The target, an ASCH domain-containing protein from Oxalobacteraceae: MLDYYFPAALVPEIISGRKNRVVTALPASGLPPPVGSRVHLYSGSGKKDRVLIAQGRICAVRPVLLWGDLMAVDGRDLSATEAQAFALAEGYVSFEQLKAWCQQRHALPFSGYLAQWEAHPIPIQSPLF

The starting design, a minibinder of 64 residues: MRRRWISIEAIIRHLERQIRRSPLTPEDKARLLREVEALLRLAGYSEREIREGLREARRLLRRR

In silico complex, binder last:
């Protein structure tokens, strides 16, 4: 079971299915999640304030490397234009914001993964329980 | 050897680009070698493969 957390601004994109992937760091094990892993997608910052907004299963995992200004996804180096487009697709305002996010939370070089999920319907949206 | 998360070729290409961006001090070269080793360990390479990758990285750094 994997838990991914998103800022409130991305919740509509996740619920609609327009956003179905995330860039994050490799766990301490050094191994990405296997395809088929169950995921819970939350708004909020952690267990105390999270709200479940979607569920799914990982359907694809691709390596991501960020080292200085160089970004590679699935072993392919991105051009500056491609890196900017990638950052926008992931919900950042620019490649520079994506780099800053990686640098603030993780040692450089950044080694992580792009996980894509298939969403499953959530029968309950209310936190009445 | 088992599947690698990030290929040695990709790591070496990124190192080449870093070298071309600016002149490197000896301190810069030492830092880059530590970063290459860290990436190879995160990718799950064997100690033999790590030594070979570092040998190639040192070769590149001797070029300036």
């Amino acid at each position: 079971m994997l838990d991914y957390y998103f800022p409130a601004a991305l919740v509509p994109e996740i619920i609609s299915g327009r956003k179905n992937r995330v860039v994050t760091a490799l766990p301490a094990s050094g191994l990405p999640p296997p395809v088929g892993s169950r995921v819970h997608l939350y708004s909020g910052s952690g267990k105390k304030d999270r709200v479940l907004i979607a569920q799914g299963r990982i359907c694809a995992v691709r390596p991501v490397l960020l080292w200085g200004d160089l970004m590679a996804v699935d072993g392919r180096d991105l051009s500056a234009t491609e890196a900017q487009a990638f950052a926008l697709a992931e919900g950042y305002v620019s490649f520079e914001q994506l780099k800053a996010w990686c640098q603030q939370r993780h040692a450089l070089p950044f080694s992580g993964y792009l996980a894509q999920w298939e969403a499953h319907p959530i029968p309950i949206q209310s936190p009445l329980f | 050897m088992r599947r690698r998360w990030i290929s040695i070729e990709a790591i070496i290409r990124h190192l080449e680009r870093q070298i071309r961006r600016s002149p490197l001090t000896p301190e810069d070269k030492a830092r880059l070698l530590r970063e290459v080793e860290a990436l190879l360990r995160l990718a799950g390479y064997s100690e033999r493969e790590i030594r070979e990758g570092l040998r190639e990285a040192r070769r590149l750094l001797r070029r300036r």

The site on the target comprised strand residues Pro63, Leu65, Trp67, Leu70, Ala72 and Ser111, together with loop residues Gly68, Asp69, Asp74, Gly75, Arg76, Asp77, Leu108 and Pro109. All structures and outcomes described here were computed, and none was measured. Each round mutated the parent, meaning the best binder so far. The starting design, which served as the first parent, could not be placed reliably on the target.

Round 1 introduced Glu35→Arg in the binder's second helix, and binding was predicted to be looser than the parent's. The mutation reversed a charge, but neither version had a dependable pose, so no contact could explain the decline. It was dropped.

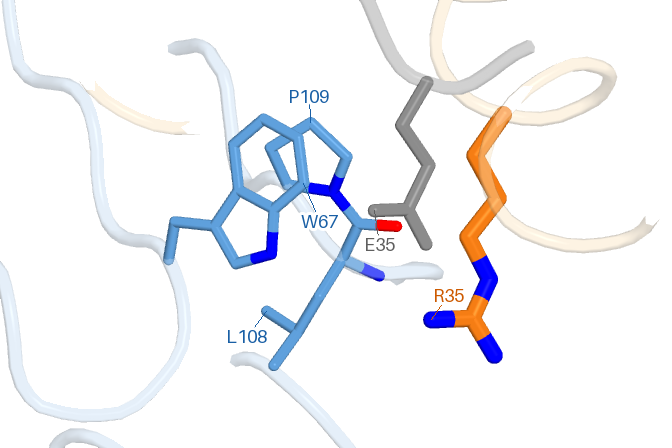
Glu35→Arg near target Trp67, Leu108 and Pro109, with the old side chain gray, the new one orange and target residues blue. Only one of the repeated predictions is pictured each time, with dashes for its possible hydrogen bonds; the text follows the consensus of the predictions, so the two can differ.

With Arg21→His in the first helix, round 2 gave a complex expected to be about as stable as before. Exchanging a long cation for a shorter, mostly neutral ring left the binder's placement uncertain, and the parent stayed.

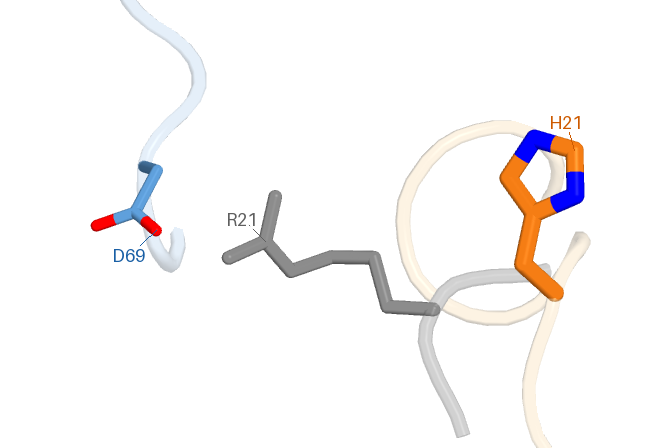
Arg21→His with target Asp69.

Round 3 tried Arg21→Tyr, and predicted binding was again essentially unchanged. The larger aromatic ring brought no reliable pose either. Three quite different side chains had now fared alike here, and arginine was retained.

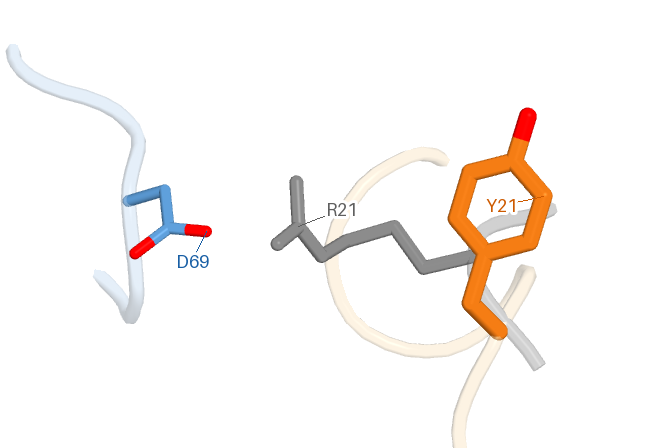
Arg21→Tyr with target Asp69.

Round 4 made His14→Glu in the first helix, and binding was predicted to be far tighter. A well-defined pose appeared, in which Glu14 lay against target Trp67, Gly68, Asp69 and Leu70 and formed a hydrogen bond to the backbone of Asp69. A carboxylate is a good acceptor for a backbone amide, and this bond may have outweighed repulsion from the nearby Asp69 side chain. The variant became the parent.

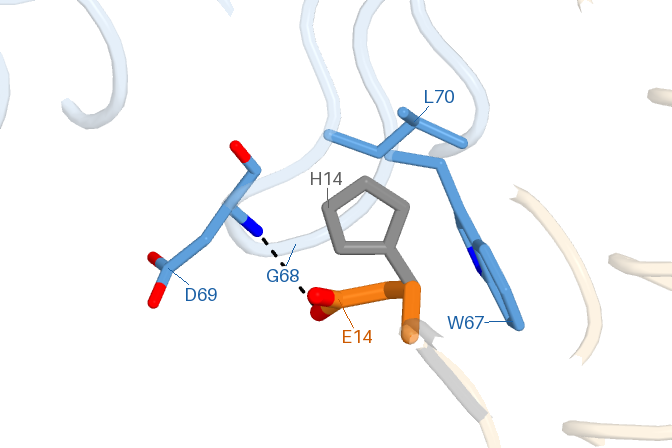
His14→Glu with target Trp67, Gly68, Asp69 and Leu70, the old binder laid onto the new pose.

Round 5 combined Ile11→Tyr + Arg17→Tyr, both in the first helix, and the modelled complex was much less stable. In the parent, Ile11 had grazed target Trp67 and Leu70, while Arg17 had formed a salt bridge with target Asp69. The variant had no dependable placement. Crowding at position 11 or loss of the charge pair could have contributed, but the two were not separated. Both mutations were discarded.

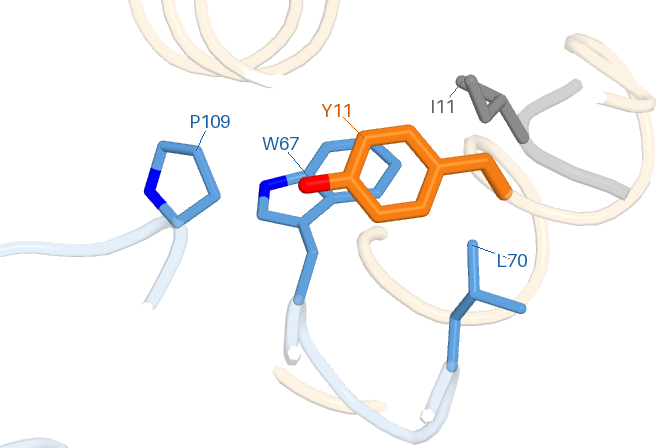
Ile11→Tyr with target Trp67, Leu70 and Pro109, the variant laid onto the parent's pose.

For Leu42→Phe in the second helix, round 6 predicted that binding deteriorated. The ring kept the leucine's contacts with target Leu65 and Ser111 and also reached target Leu26. Elsewhere, binder Gln18 settled against target Trp67, but Glu14 drew away from target Asp69 and binder Ala38 left target Pro109. The added bulk seemed to have shifted the binder, showing how a local gain can carry distant costs. Leu42 stayed.

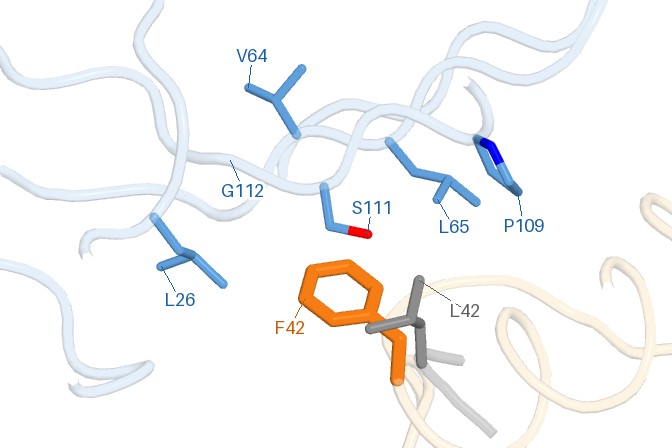
Leu42→Phe with target Leu26, Val64, Leu65, Pro109, Ser111 and Gly112.

Round 7 tested Arg17→Met alone, and its predicted binding was indistinguishable from the parent's. Methionine gave up the salt bridge to target Asp69 and found no lasting contact in its place. The bridge was therefore apparently dispensable, as charge pairs exposed to water often are. With nothing gained, Arg17 remained.

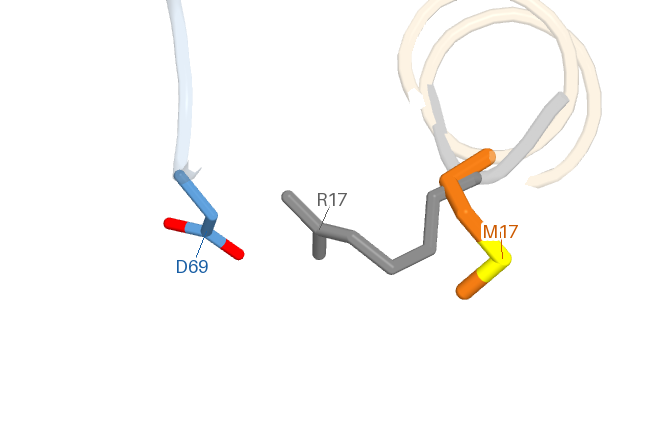
Arg17→Met with target Asp69.

When round 8 introduced Gln18→Ala in the first helix, the complex was expected to be much less stable. Gln18 had only brushed target Trp67 and Gly68, yet shortening it left the binder without a reliable pose. Such light contacts did not explain so large an effect. The mutation was rejected.

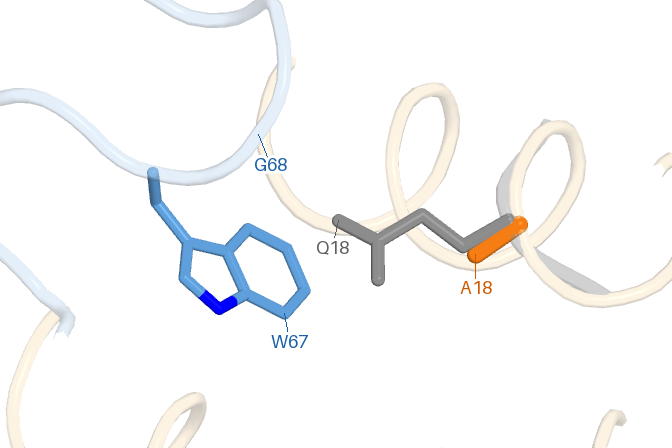
Gln18→Ala with target Trp67 and Gly68, the variant laid onto the parent's pose.

Round 9 brought Leu15→Glu, also in the first helix, and predicted binding fell sharply. Leu15 had rested against target Trp67, whereas the variant could not be placed with confidence. Covering an indole ring with a carboxylate would cost hydration and sacrifice nonpolar contact, a plausible reason for the loss. Leucine was kept.

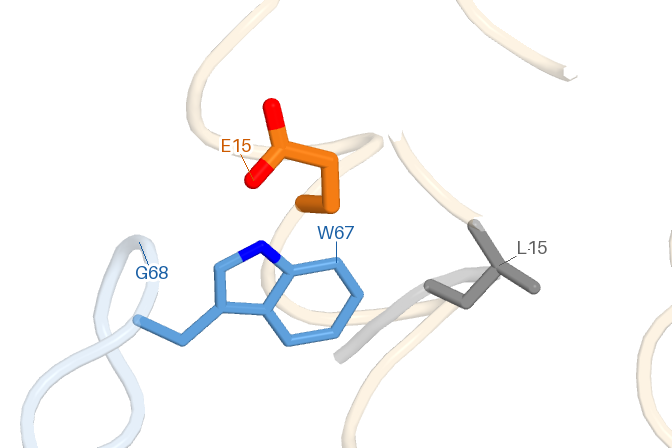
Leu15→Glu with target Trp67 and Gly68, the variant laid onto the parent's pose.

Round 10 paired Ala10→Glu + Val36→Arg, one in each helix, and binding was predicted to be far looser. Ala10 had contacted target Leu70, and Val36 had contacted target Trp67. Both mutations put long, charged side chains where small nonpolar ones had met hydrophobic surface, and the defined pose disappeared. Either could have been responsible, and neither was kept.

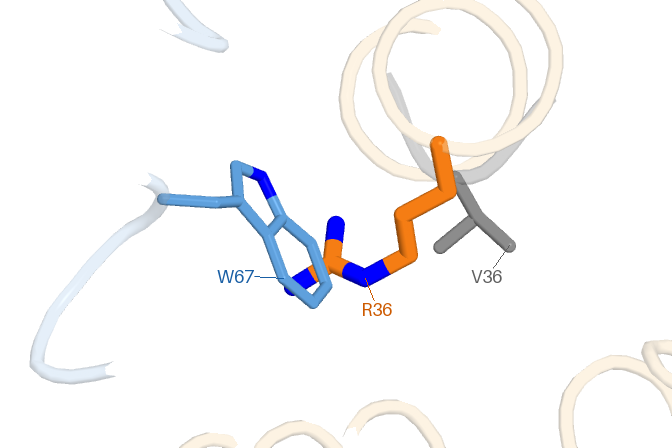
Val36→Arg with target Trp67, the variant laid onto the parent's pose.

With Arg2→Lys in the binder's N-terminal loop, round 11 left the modelled complex about as stable as before. Neither side chain made a persistent contact with the target, and the positive charge was conserved, so little change was reasonable. The parent stood.

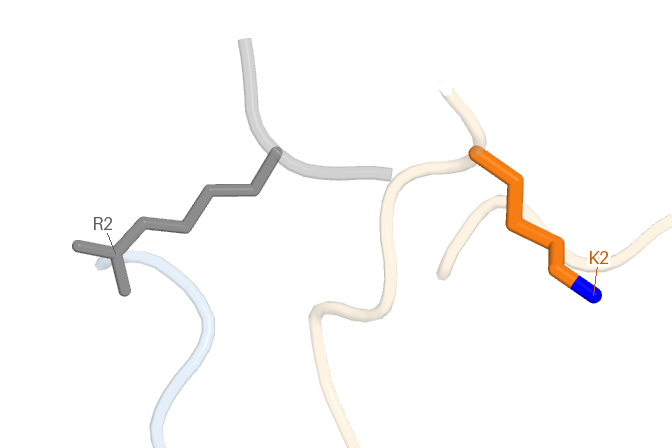
Arg2→Lys, the old binder laid onto the new pose, with no target residue close enough to draw.

Round 12 joined Arg2→Pro + Leu39→Phe, and predicted binding deteriorated greatly. Arg2 had no regular partner, whereas Leu39, in the second helix, had nestled among target Leu65, Trp67 and Pro109. The variant lacked a reliable pose. An oversized ring in that space was a plausible cause, although an effect of proline on the loop could not be excluded. Both were dropped.

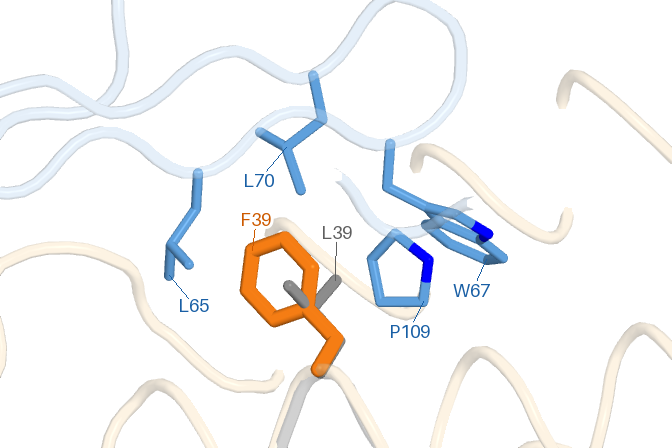
Leu39→Phe with target Leu65, Trp67, Leu70 and Pro109, the variant laid onto the parent's pose.

Round 13 made Ala38→Val in the second helix, with predicted binding much like the parent's. Valine touched target Pro109 just as alanine had. The position seemed to have room for two more methyl groups without benefiting from them, and Ala38 stayed.

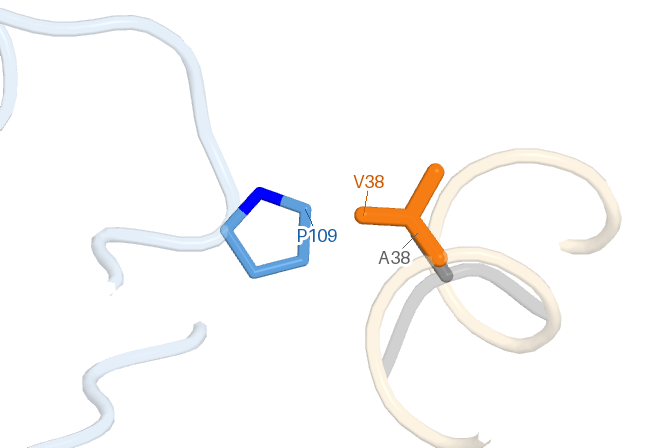
Ala38→Val with target Pro109.

Given Glu14→Asp in round 14, the complex was expected to be far less stable. Glu14 had spanned target Trp67 through Leu70 and bonded to the Asp69 backbone, but with aspartate the pose became uncertain. Since the charge was the same, reach was the likely difference: a side chain one methylene shorter might miss the backbone while still being repelled by Asp69. Glutamate was retained.

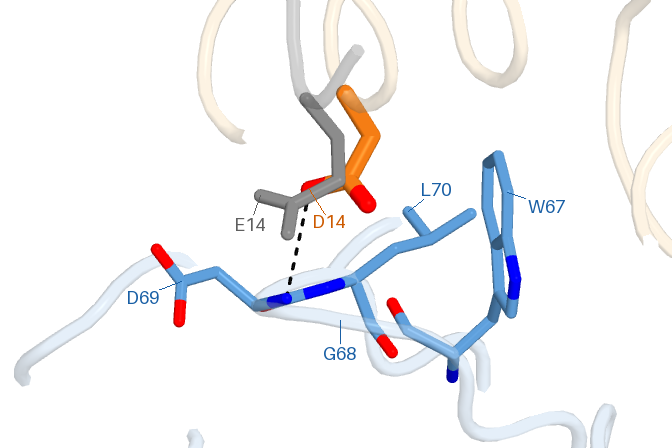
Glu14→Asp with target Trp67, Gly68, Asp69 and Leu70.

Round 15 introduced Trp5→Leu in the N-terminal loop, and predicted binding improved greatly. Leucine met the same target residues as tryptophan had, Pro63 and Leu65, so the contacts alone did not account for the gain. Perhaps the smaller side chain fitted that nonpolar patch more comfortably. This variant, carrying Leu5 and Glu14, became the parent.

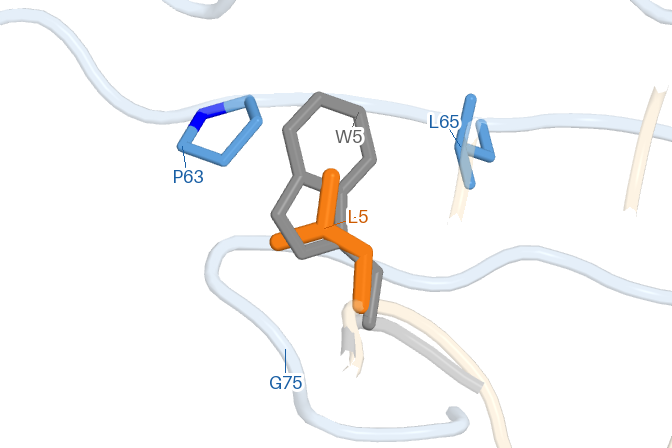
Trp5→Leu with target Pro63, Leu65 and Gly75.

Round 16 tried Leu39→Val, and binding was predicted to be looser. Valine still touched target Trp67 and Pro109 but no longer reached Leu65. Binder Ile6 also lost target Leu65, and binder Glu35 lost target Pro109. Target Asp77 gained a contact with Ile6 and a salt bridge with binder Arg13, but these apparently did not compensate for the thinner hydrophobic packing. Leu39 remained.

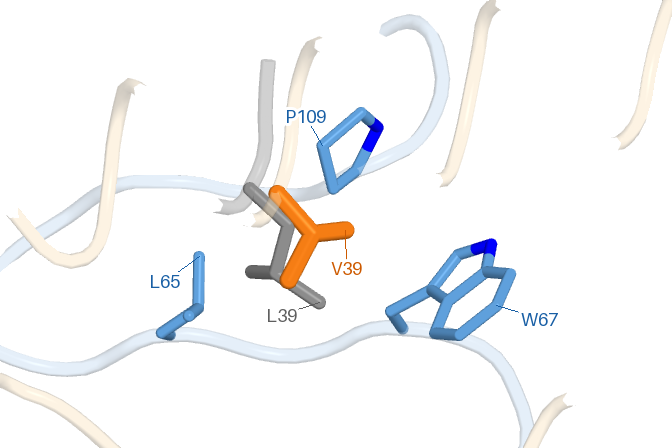
Leu39→Val with target Leu65, Trp67 and Pro109.

With Glu14→Asn + Arg17→Met, round 17 gave a modelled complex that was much less stable. Asn14 kept target Trp67 and Leu70 but lost Gly68 and Asp69, including the backbone hydrogen bond, and Met17 gave up the salt bridge. Binder Arg21 paired with target Asp69 instead, while binder Ile6 gained target Asp77 and binder Ala10 left target Leu70. Because Arg17→Met alone had been neutral in the earlier parent, suspicion fell mainly on Asn14, which is short like aspartate. Neither mutation was carried forward.

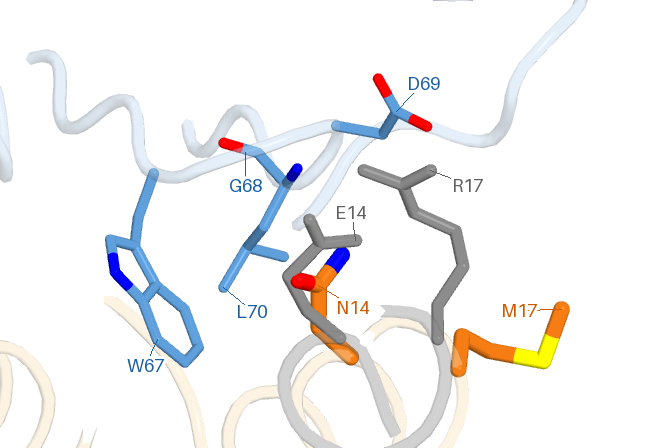
Glu14→Asn + Arg17→Met with target Trp67, Gly68, Asp69 and Leu70.

For Val36→Asp, round 18 predicted a steep decline in binding. Aspartate still lay against target Trp67, while binder Ala10 lost its contact with target Leu70. A charge against the indole was probably a poor substitute for valine's nonpolar surface, a reading consistent with the round that included Arg36. Valine stayed.

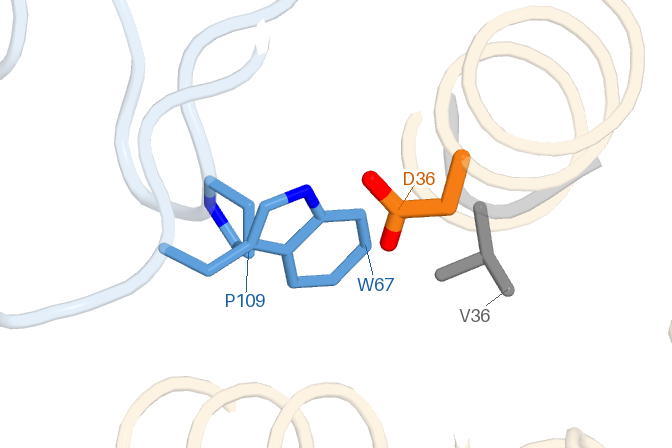
Val36→Asp with target Trp67 and Pro109, the old binder laid onto the new pose.

Round 19 combined Ile8→Arg + Ala10→Gly in the first helix, and binding was predicted to be tighter. Position 8 had no sustained target contact before or after. Ala10 had rested against target Leu70, whereas Gly10 only skimmed target Leu70 and Asp77, and binder Glu35 lost its contact with target Leu108. These changes offered no clear explanation, and neither mutation could be credited alone. Both were kept.

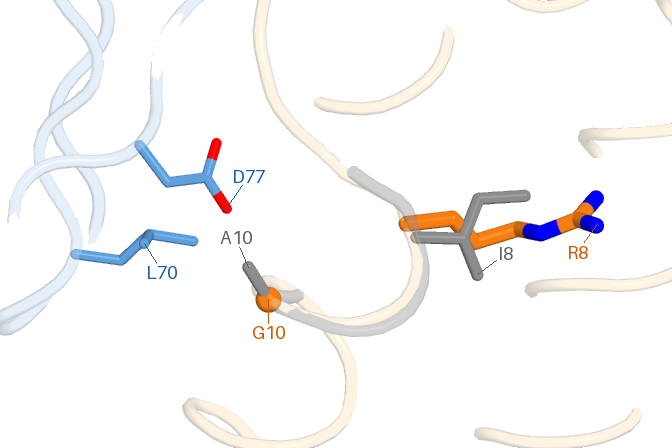
Ile8→Arg + Ala10→Gly with target Leu70 and Asp77.

That variant was the best design overall. It carried Trp5→Leu + Ile8→Arg + Ala10→Gly + His14→Glu, had a confidently modelled interface, and was predicted to bind far better than the start.

Its sequence: MRRRLISREGIIRELERQIRRSPLTPEDKARLLREVEALLRLAGYSEREIREGLREARRLLRRR

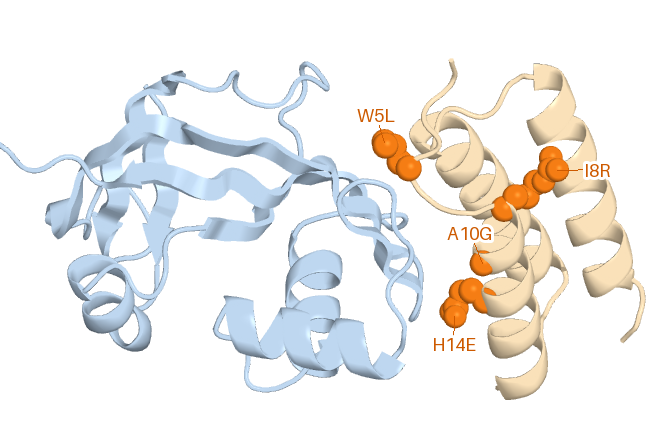
The whole final complex, with the target pale blue, the binder pale orange and side chains that differ from the start as orange spheres.

Taken together, the predictions favored a largely nonpolar surface around target Trp67 and Leu65. Binder Ile11, Leu15, Val36 and Leu39 surrounded Trp67, to which binder Glu35 added a hydrogen bond. Binder Leu5, Ile6, Leu39 and Leu42 covered Leu65, and either alanine or valine at position 38 served against target Pro109. Size mattered, with leucine preferred over tryptophan at position 5, over valine at 39 and over phenylalanine at 42.

Among polar residues, the predictions most clearly favored glutamate at binder position 14, apparently because it was long enough to reach the backbone of target Asp69. They also favored keeping Gln18 and taking Arg8 and Gly10 as a pair. The salt bridge from binder Arg17 appeared optional. Binder Arg3 paired with target Asp74 and binder Ser7 hydrogen-bonded to target Asp77, although neither was tested by mutation. The changes to avoid, by these predictions, were acidic side chains at positions 15 and 36, a shorter side chain at 14 or 18, and bulky aromatic rings where leucine already fitted.